The chemical problem at this site is how to cover a sheet that mixes oily side chains with a good deal of positive charge. The target is a coenzyme Q-binding protein COQ10 START domain-containing protein from Actinophytocola, and the binder is a three-helix miniprotein of 63 residues.

Target sequence: MTELSIWTARRSVTIAAPPRRVYQLVADIDRWPALFGAVRAVEHLGVDATGERLRLWGTVGGRTGSWLSSRAANPKRLQVRFRHESVLPPLVSLGGLWLVVPKGGGSHVELAHYFRVVDDSPAEASRLEQVIAATSGTLLASLREAAEGRWLPLAQPVEVMPA

Starting design: VSDIEEDVEEEAELIRYFFGDDESVQFEVLRMRYEVVKKYSDDPELLKDEEDLFDAFLKRIRR

Structure prediction before any mutation:
Amino acid sequence: MTELSIWTARRSVTIAAPPRRVYQLVADIDRWPALFGAVRAVEHLGVDATGERLRLWGTVGGRTGSWLSSRAANPKRLQVRFRHESVLPPLVSLGGLWLVVPKGGGSHVELAHYFRVVDDSPAEASRLEQVIAATSGTLLASLREAAEGRWLPLAQPVEVMPA
Amino acid sequence: VSDIEEDVEEEAELIRYFFGDDESVQFEVLRMRYEVVKKYSDDPELLKDEEDLFDAFLKRIRR
């Protein structure tokens, strides 16, 4: 049997926020349209033994559309696994993992994608890795902004009044 | 111990569902998790937990 190789695209970010709060932002799919600019809406399609099935609406690469996805959150390990079920060639499969790790009072967040490409084409795999990694970087930057925004000093000084 | 064996079984099933039934993918996912925790975390209990999970998975696939 000729099984297609797995290719990986990974990006990470350090976030100055507690790991559980960061994890909750990732795990709470209904907040994703407010969190990620690429996601316009989330439609819940059902829950089964393995997780939740979703339709994500958004714009990727200038194209507006939707994607079927499955996900499972693991609160014990601060992880969210996902698989996109409606991929287009040259992708054969695309899945991934959000991993939140405690680091010095804050968090290290890894977003890893695992994918297969038609014919194990190294050129297509390299191109897709670059696109996926760039998208991941944008998602991680948005996550950091949202998570760290909640730690802005609560005491906005009273002198933030109109001056 | 018994928690780690249950964790290994649950992880293998979820990896199979999300990434396919290829043991090399299961290995790569668990190895990545261990390596990320080892590289970035200052929590020694977390590192031990991930190391134990990865080691238990290796025992599972060597049969």
């Amino acid at each position: 049997m000729t099984e297609l190789s797995i290719w990986t695209a990974r990006r990470s970010v350090t976030i100055a926020a507690p790991p559980r709060r960061v994890y909750q932002l990732v795990a709470d799919i209904d907040r994703w349209p407010a969190l990620f600019g690429a996601v316009r809406a989330v439609e819940h399609l059902g829950v089964d033994a393995t997780g939740e099935r979703l339709r994500l609406w958004g714009t990727v690469g200038g194209r507006t559309g939707s994607w079927l996805s499955s996900r499972a959150a693991n609160p014990k390990r601060l992880q969210v696994r996902f698989r996109h079920e409606s991929v287009l060639p040259p992708l054969v499969s695309l899945g991934g993992l959000w991993l939140v790790v405690p680091k010095g009072g804050g968090s290290h967040v890894e977003l890893a994608h695992y994918f297969r490409v038609v014919d194990d084409s190294p050129a297509e795999a390299s191109r897709l890795e670059q696109v996926i990694a760039a998208t991941s970087g944008t998602l991680l930057a948005s996550l950091r902004e949202a998570a760290e925004g909640r730690w802005l000093p609560l005491a906005q000084p009273v002198e933030v009044m109109p001056a | 111990v018994s928690d780690i064996e249950e964790d290994v079984e649950e992880e293998a099933e979820l990896i199979r569902y999300f990434f396919g039934d290829d043991e090399s993918v299961q290995f790569e996912v668990l190895r990545m998790r261990y390596e990320v925790v080892k590289k970035y975390s200052d929590d020694p209990e977390l590192l031990k937990d991930e190391e134990d999970l990865f080691d238990a998975f290796l025992k599972r696939i060597r049969r």

Every structure and outcome here is a computed prediction, with no affinity measurement behind it.

At the start, the binder's first helix sets Phe18 and Phe19 against the target's strands, with Phe18 lying between Ala72 and Arg81. The second helix crosses the target's Tyr114, Leu97 and Leu99. The following loop and third helix reach the target's Pro102 and Arg77. Each step makes a pair of changes to the best design so far and is judged against it.

The first step, E11T with R33Q, is predicted to preserve affinity. On the binder's first helix, Glu11 forms a salt bridge with the target's Arg81, which threonine only grazes. On the second helix, Arg33 sits near the like charges of the target's Arg77 and Arg81, while neutral glutamine hydrogen bonds to Arg81. Losing an attraction and relieving a repulsion may roughly cancel. The starting design stays.

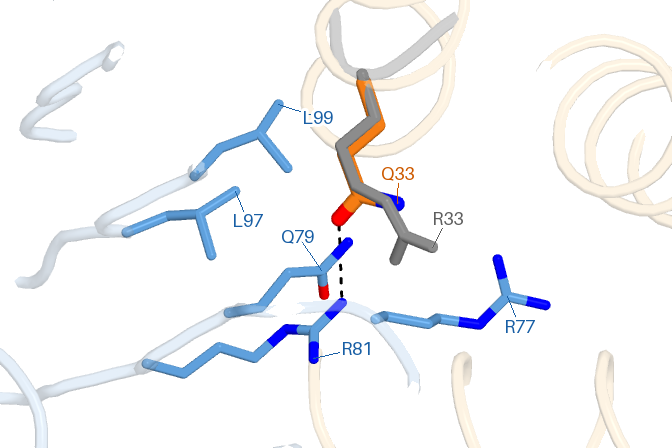
R33Q near the target's Arg77, Gln79 and Arg81, with the old side chain gray, the new one orange and target residues blue. In every panel, a dashed line is a polar contact in that particular model; the text counts only contacts that most of the models share.

The thing to know about F18Y with F19H is that the pair strengthens the modelled interaction. Tyr18 keeps the old ring's contacts along the target's Ser70 to Ala72 and Arg81 to Arg83, and adds hydrogen bonds to the backbone of Thr50, Arg71 and Ala72. The binder's His19 still covers the target's Gly95, Gly96 and Tyr114, and now hydrogen bonds to Arg81. Both rings gain polar partners without giving up their seats, which plausibly explains the gain. This becomes the best design so far.

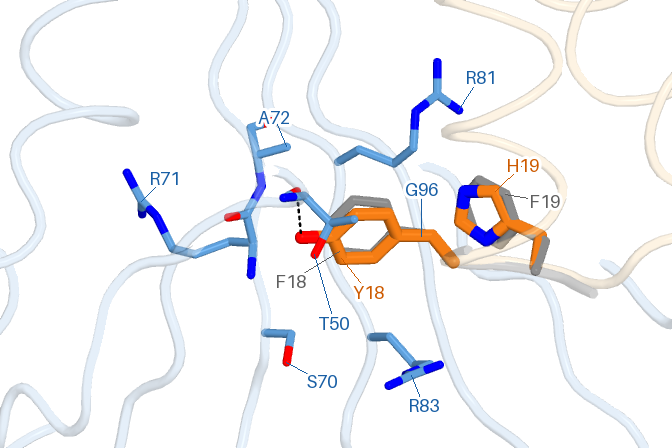
F18Y and F19H among the target's Thr50, Ser70, Arg71, Ala72, Arg81, Arg83 and Gly96.

The expected effect of H19E with R33W is that binding gets much weaker. The binder loses the histidine ring over the target's glycines, along with the arginine that hydrogen bonds to the target's Gln79. The variant cannot be placed reliably, so there are no new contacts to explain the drop. It is set aside.

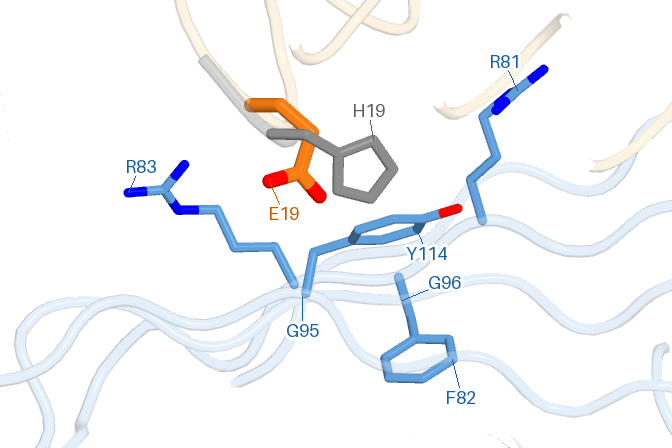
H19E beside the target's Arg81, Arg83, Gly95, Gly96 and Tyr114.

With Y17G and S41Y in place, the binder is expected to hold the target more loosely. Glycine removes the first-helix ring that rests against the target's Thr50 and Arg83, and it tends to destabilize helices. In the binder's loop, Tyr41 touches the target's Val101 and Pro102 but gives up serine's hydrogen bond to the Pro102 backbone. Either loss could matter, and neither change is kept.

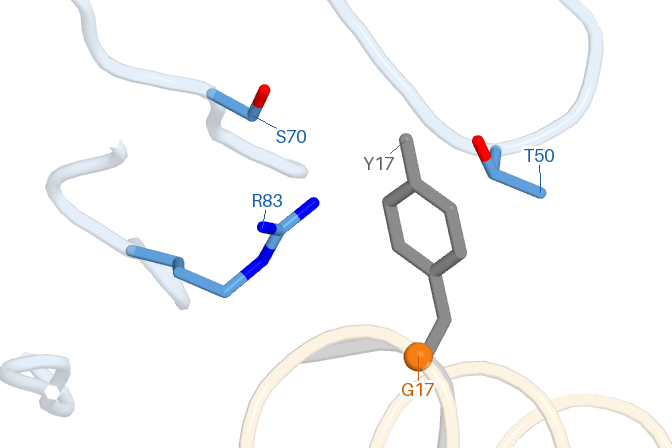
Y17G near the target's Thr50, Ser70 and Arg83.

Variant R33W with V37S is predicted to lower affinity sharply. The binder's Trp33 lies against the target's Arg77, Gln79 and Leu99, but lacks arginine's hydrogen bonds to Gln79 and the Arg77 backbone. One turn along the helix, Ser37 skims the target's Val101 much as valine does. Both variants carrying Trp33 fare badly, suggesting that a bulky ring suits this polar spot poorly. The pair is dropped.

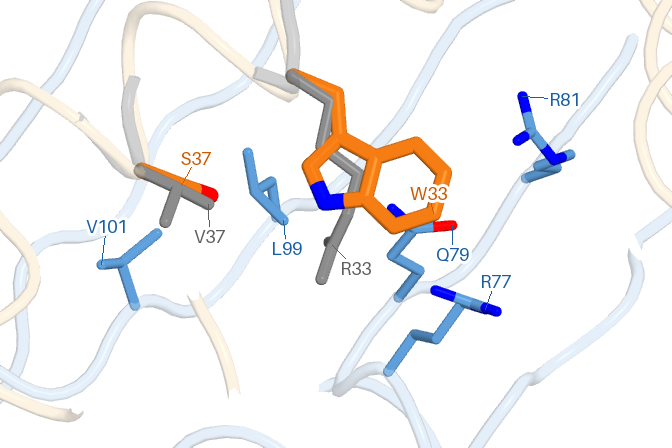
R33W and V37S facing the target's Arg77, Gln79, Arg81, Leu99 and Val101.

Together, V37I and E50R greatly weaken the computed interaction. The binder's larger Ile37 makes fuller contact with the target's Val101. On the third helix, however, Glu50 loses its salt bridge to the target's Arg77, and the new arginine puts positive charge beside positive charge. That reversal is the likelier culprit, and the best design so far stands.

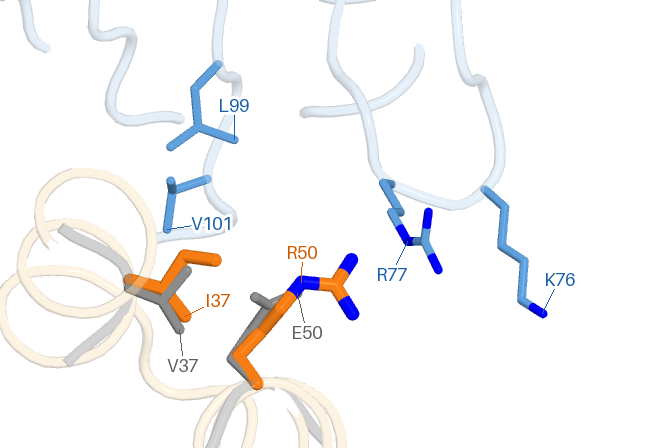
E50R and V37I near the target's Lys76, Arg77, Leu99 and Val101.

The predicted effect of L14A with R33Q is that binding gets neither stronger nor weaker. The binder's Leu14 only brushes the target here, so alanine has little to lose. Gln33 again hydrogen bonds to the target's Arg81 and touches Leu97. Position 33 apparently can do without a charge when its side chain can still make a polar contact. Leu14 and Arg33 remain.

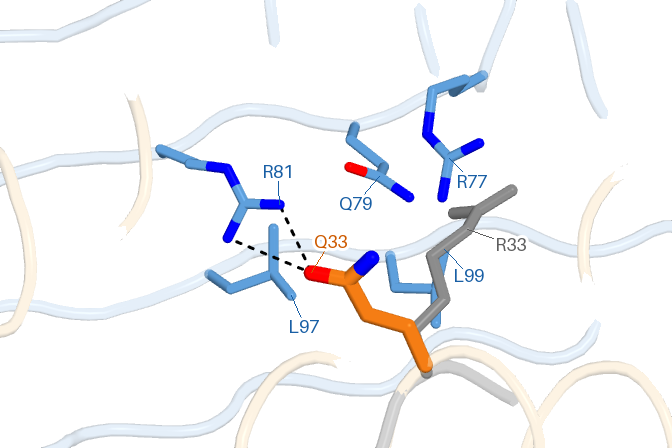
R33Q among the target's Arg77, Gln79, Arg81, Leu97 and Leu99.

Once V25I and L46F are made, the binder is predicted to grip more tightly. On the second helix, Ile25 keeps valine's contact with the target's Ile6 and also reaches Tyr114. On the third, Leu46 touches only the target's Pro102, whereas phenylalanine spreads across Arg77, Leu78, Val101 and Pro102. Larger nonpolar side chains seem to fill spare room at both ends of the site. Both changes carry forward.

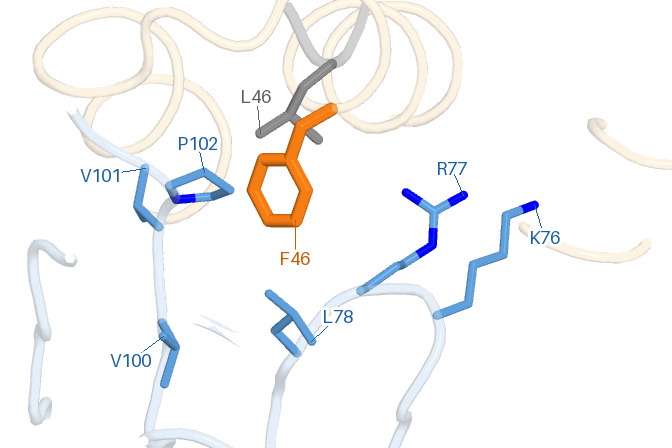
L46F beside the target's Arg77, Leu78, Val101 and Pro102.

Variant Y17K with E28M comes out as affinity-enhancing in the prediction. The binder's Lys17 stays against the target's Thr50, though it loses the ring's contact with Arg83. On the second helix, Glu28 meets only the target's Tyr114, while methionine also extends to Ile6 and Thr8. A flexible, oily chain probably suits that patch better than a carboxylate, although Lys17 may contribute. This is now the best design so far.

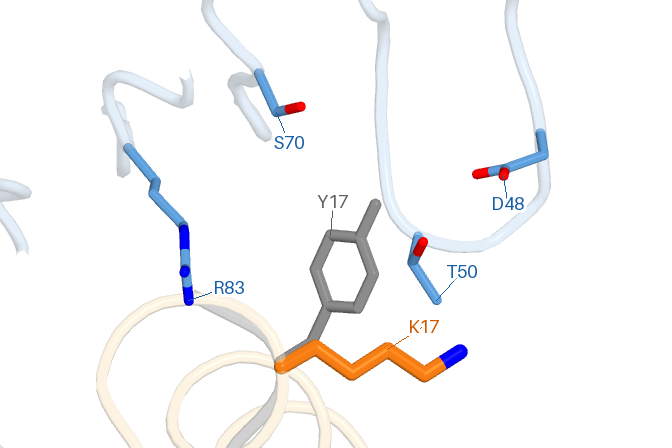
Y17K near the target's Asp48, Thr50, Ser70 and Arg83.

The pair M28W and R33L weakens the modelled interaction. Despite its size, the binder's Trp28 loses the target's Ile6, keeping Thr8 and Tyr114. Leu33 nestles against the target's Leu97 and Leu99 but cannot hydrogen bond to Gln79, and the binder's Asp7 loses its salt bridges to the target's Lys76 and Arg77. Extra hydrophobicity does not seem to be enough, and the pair is discarded.

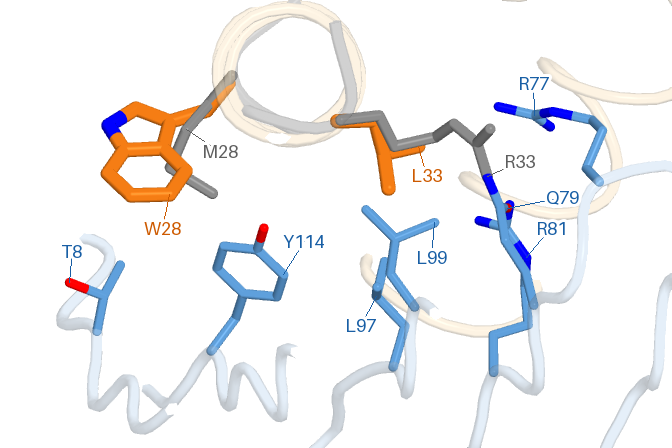
R33L and M28W with the target's Thr8, Gln79, Leu97, Leu99 and Tyr114.

The computed effect of Y18K with L53M is a steep fall in binding. The binder's Lys18 finds no lasting contact where tyrosine was extensively engaged, and the whole binder shifts position. On the third helix, Met53 touches the target's Arg77 just as leucine does. Suspicion therefore falls on trading an anchoring ring for a positive charge among the target's arginines. Neither change survives.

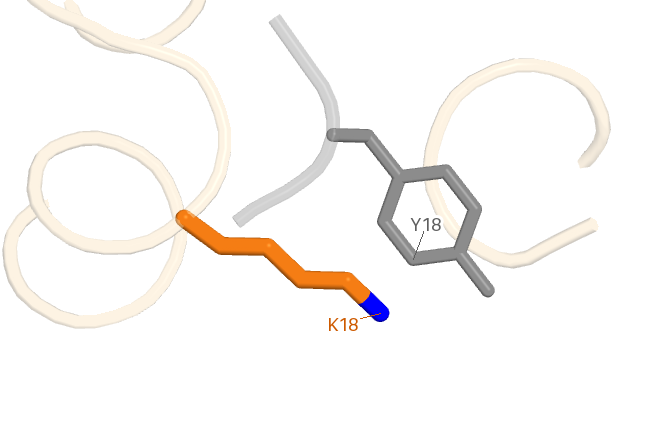
Y18K, with the old binder overlaid on the new pose and no target residue near enough to draw.

With E6K and Q26I adopted, the binder is expected to bind more tightly. Neither position, on the first and second helices respectively, touches the target consistently before or after. Elsewhere the binder's Arg33 settles against the target's Gln79 and Leu97 while other contacts lapse, so the interface offers no clear explanation. The pair carries forward.

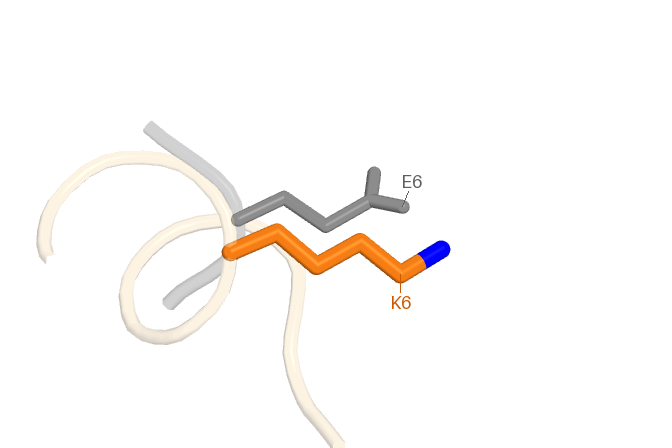
E6K, with no target residue close enough to be shown.

Variant D42N with F46L is predicted to be strongly affinity-lowering. In the binder's loop, Asp42 lies against the target's Lys103 and hydrogen bonds to the Gly104 backbone, while asparagine merely skims that stretch. Returning to Leu46 shrinks the phenylalanine's broad footprint to the target's Pro102 alone. Both changes loosen the same end of the interface, which may explain the size of the loss. The binder keeps Asp42 and Phe46.

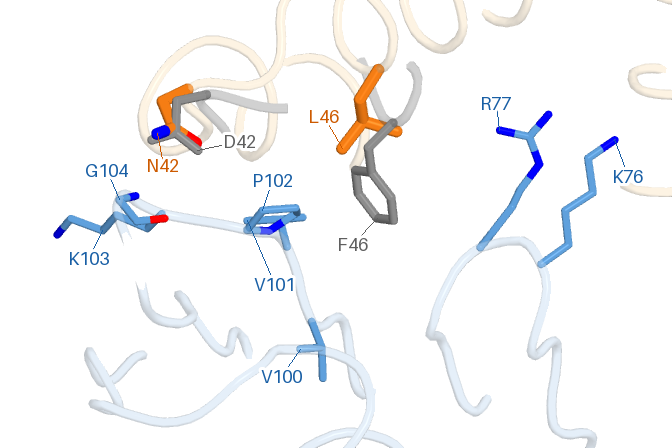
F46L and D42N near the target's Arg77, Val101, Pro102, Lys103 and Gly104.

The thing to know about Y18S with L53F is that the pair weakens the predicted interaction. The binder's Ser18 reaches only the target's Arg83, abandoning the rest of the tyrosine's site. Phe53 meets the target's Arg77, as leucine already does. Serine has a hydroxyl too, but apparently needs the ring's reach and surface to make use of it. The pair is left behind.

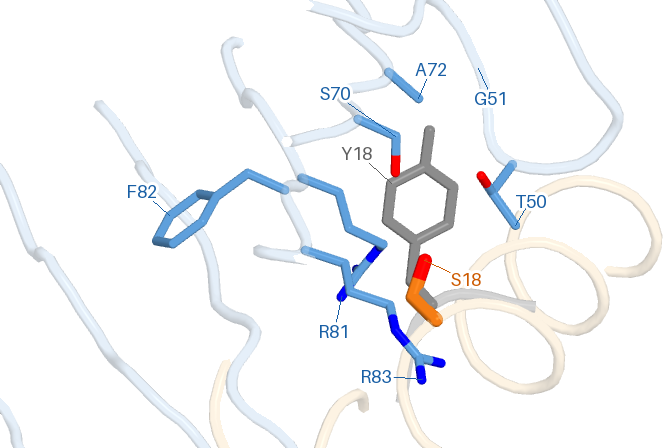
Y18S among the target's Thr50, Ser70, Ala72, Arg81, Phe82 and Arg83.

The predicted effect of K17T with M28S is weaker binding. The binder's Thr17 still touches the target's Thr50 but loses a backbone hydrogen bond to Arg83. Ser28 falls short of the target's Ile6, Thr8 and Tyr114 altogether, which fits the idea that methionine's reach matters. The best design so far is unchanged.

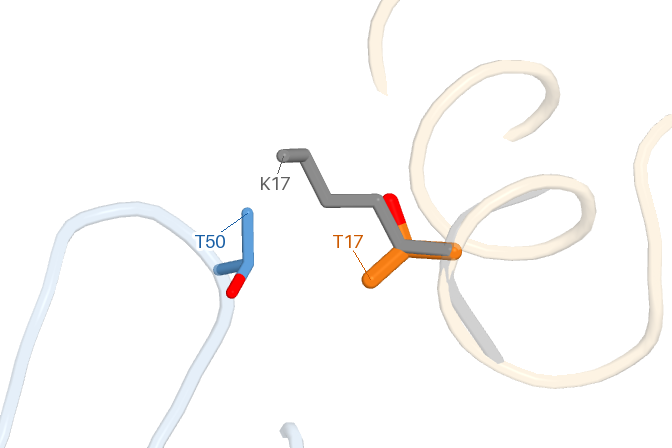
K17T next to the target's Thr50.

Given D42W and E50Q, the binder holds on more loosely in the model. Trp42 lies along the target's Lys103 and Gly104, swapping aspartate's hydrogen bond to Gly104 for a backbone link to Pro102. The binder's Gln50 hardly reaches the target's Arg77, and the salt bridge is gone. Removing acids beside basic target residues is a plausible cause. Neither change is retained.

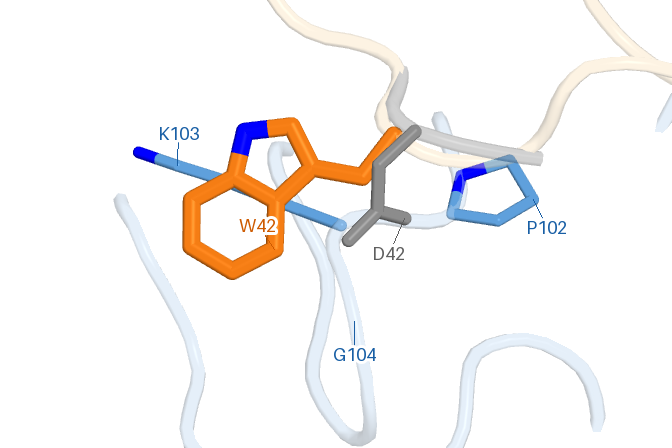
D42W alongside the target's Pro102, Lys103 and Gly104.

The best design overall carries E6K, Y17K, F18Y, F19H, V25I, Q26I, E28M and L46F. It is predicted to bind far better than the starting design, and its interface is modelled with confidence.

Final design: VSDIEKDVEEEAELIRKYHGDDESIIFMVLRMRYEVVKKYSDDPEFLKDEEDLFDAFLKRIRR

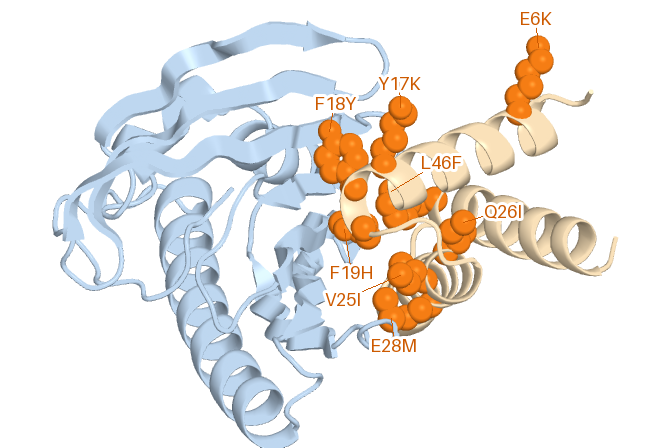
The whole final complex, with the target pale blue, the binder pale orange and side chains that differ from the start as orange spheres.

What does this target want? Since changes come in pairs, preferences at single positions are inferences. The predictions favor polar rings on the binder's first helix: tyrosine at 18, within reach of the target's backbone at Thr50, Arg71 and Ala72, and histidine at 19, over Gly95 and Gly96. They favor isoleucine at 25 and methionine at 28 against the target's Ile6 and Tyr114, and phenylalanine at 46 between its Arg77 and Pro102. Acids are preferred at binder positions 42 and 50, next to the target's Lys103 and Arg77, and position 33 does best with a flexible hydrogen bonder such as arginine or glutamine.

The predictions discourage removing the rings at binder positions 18, 19 and 46, putting positive charge at 18 or 50, and placing tryptophan or leucine at 33. At 28, both short serine and bulky tryptophan belong to variants that fare worse than those with methionine.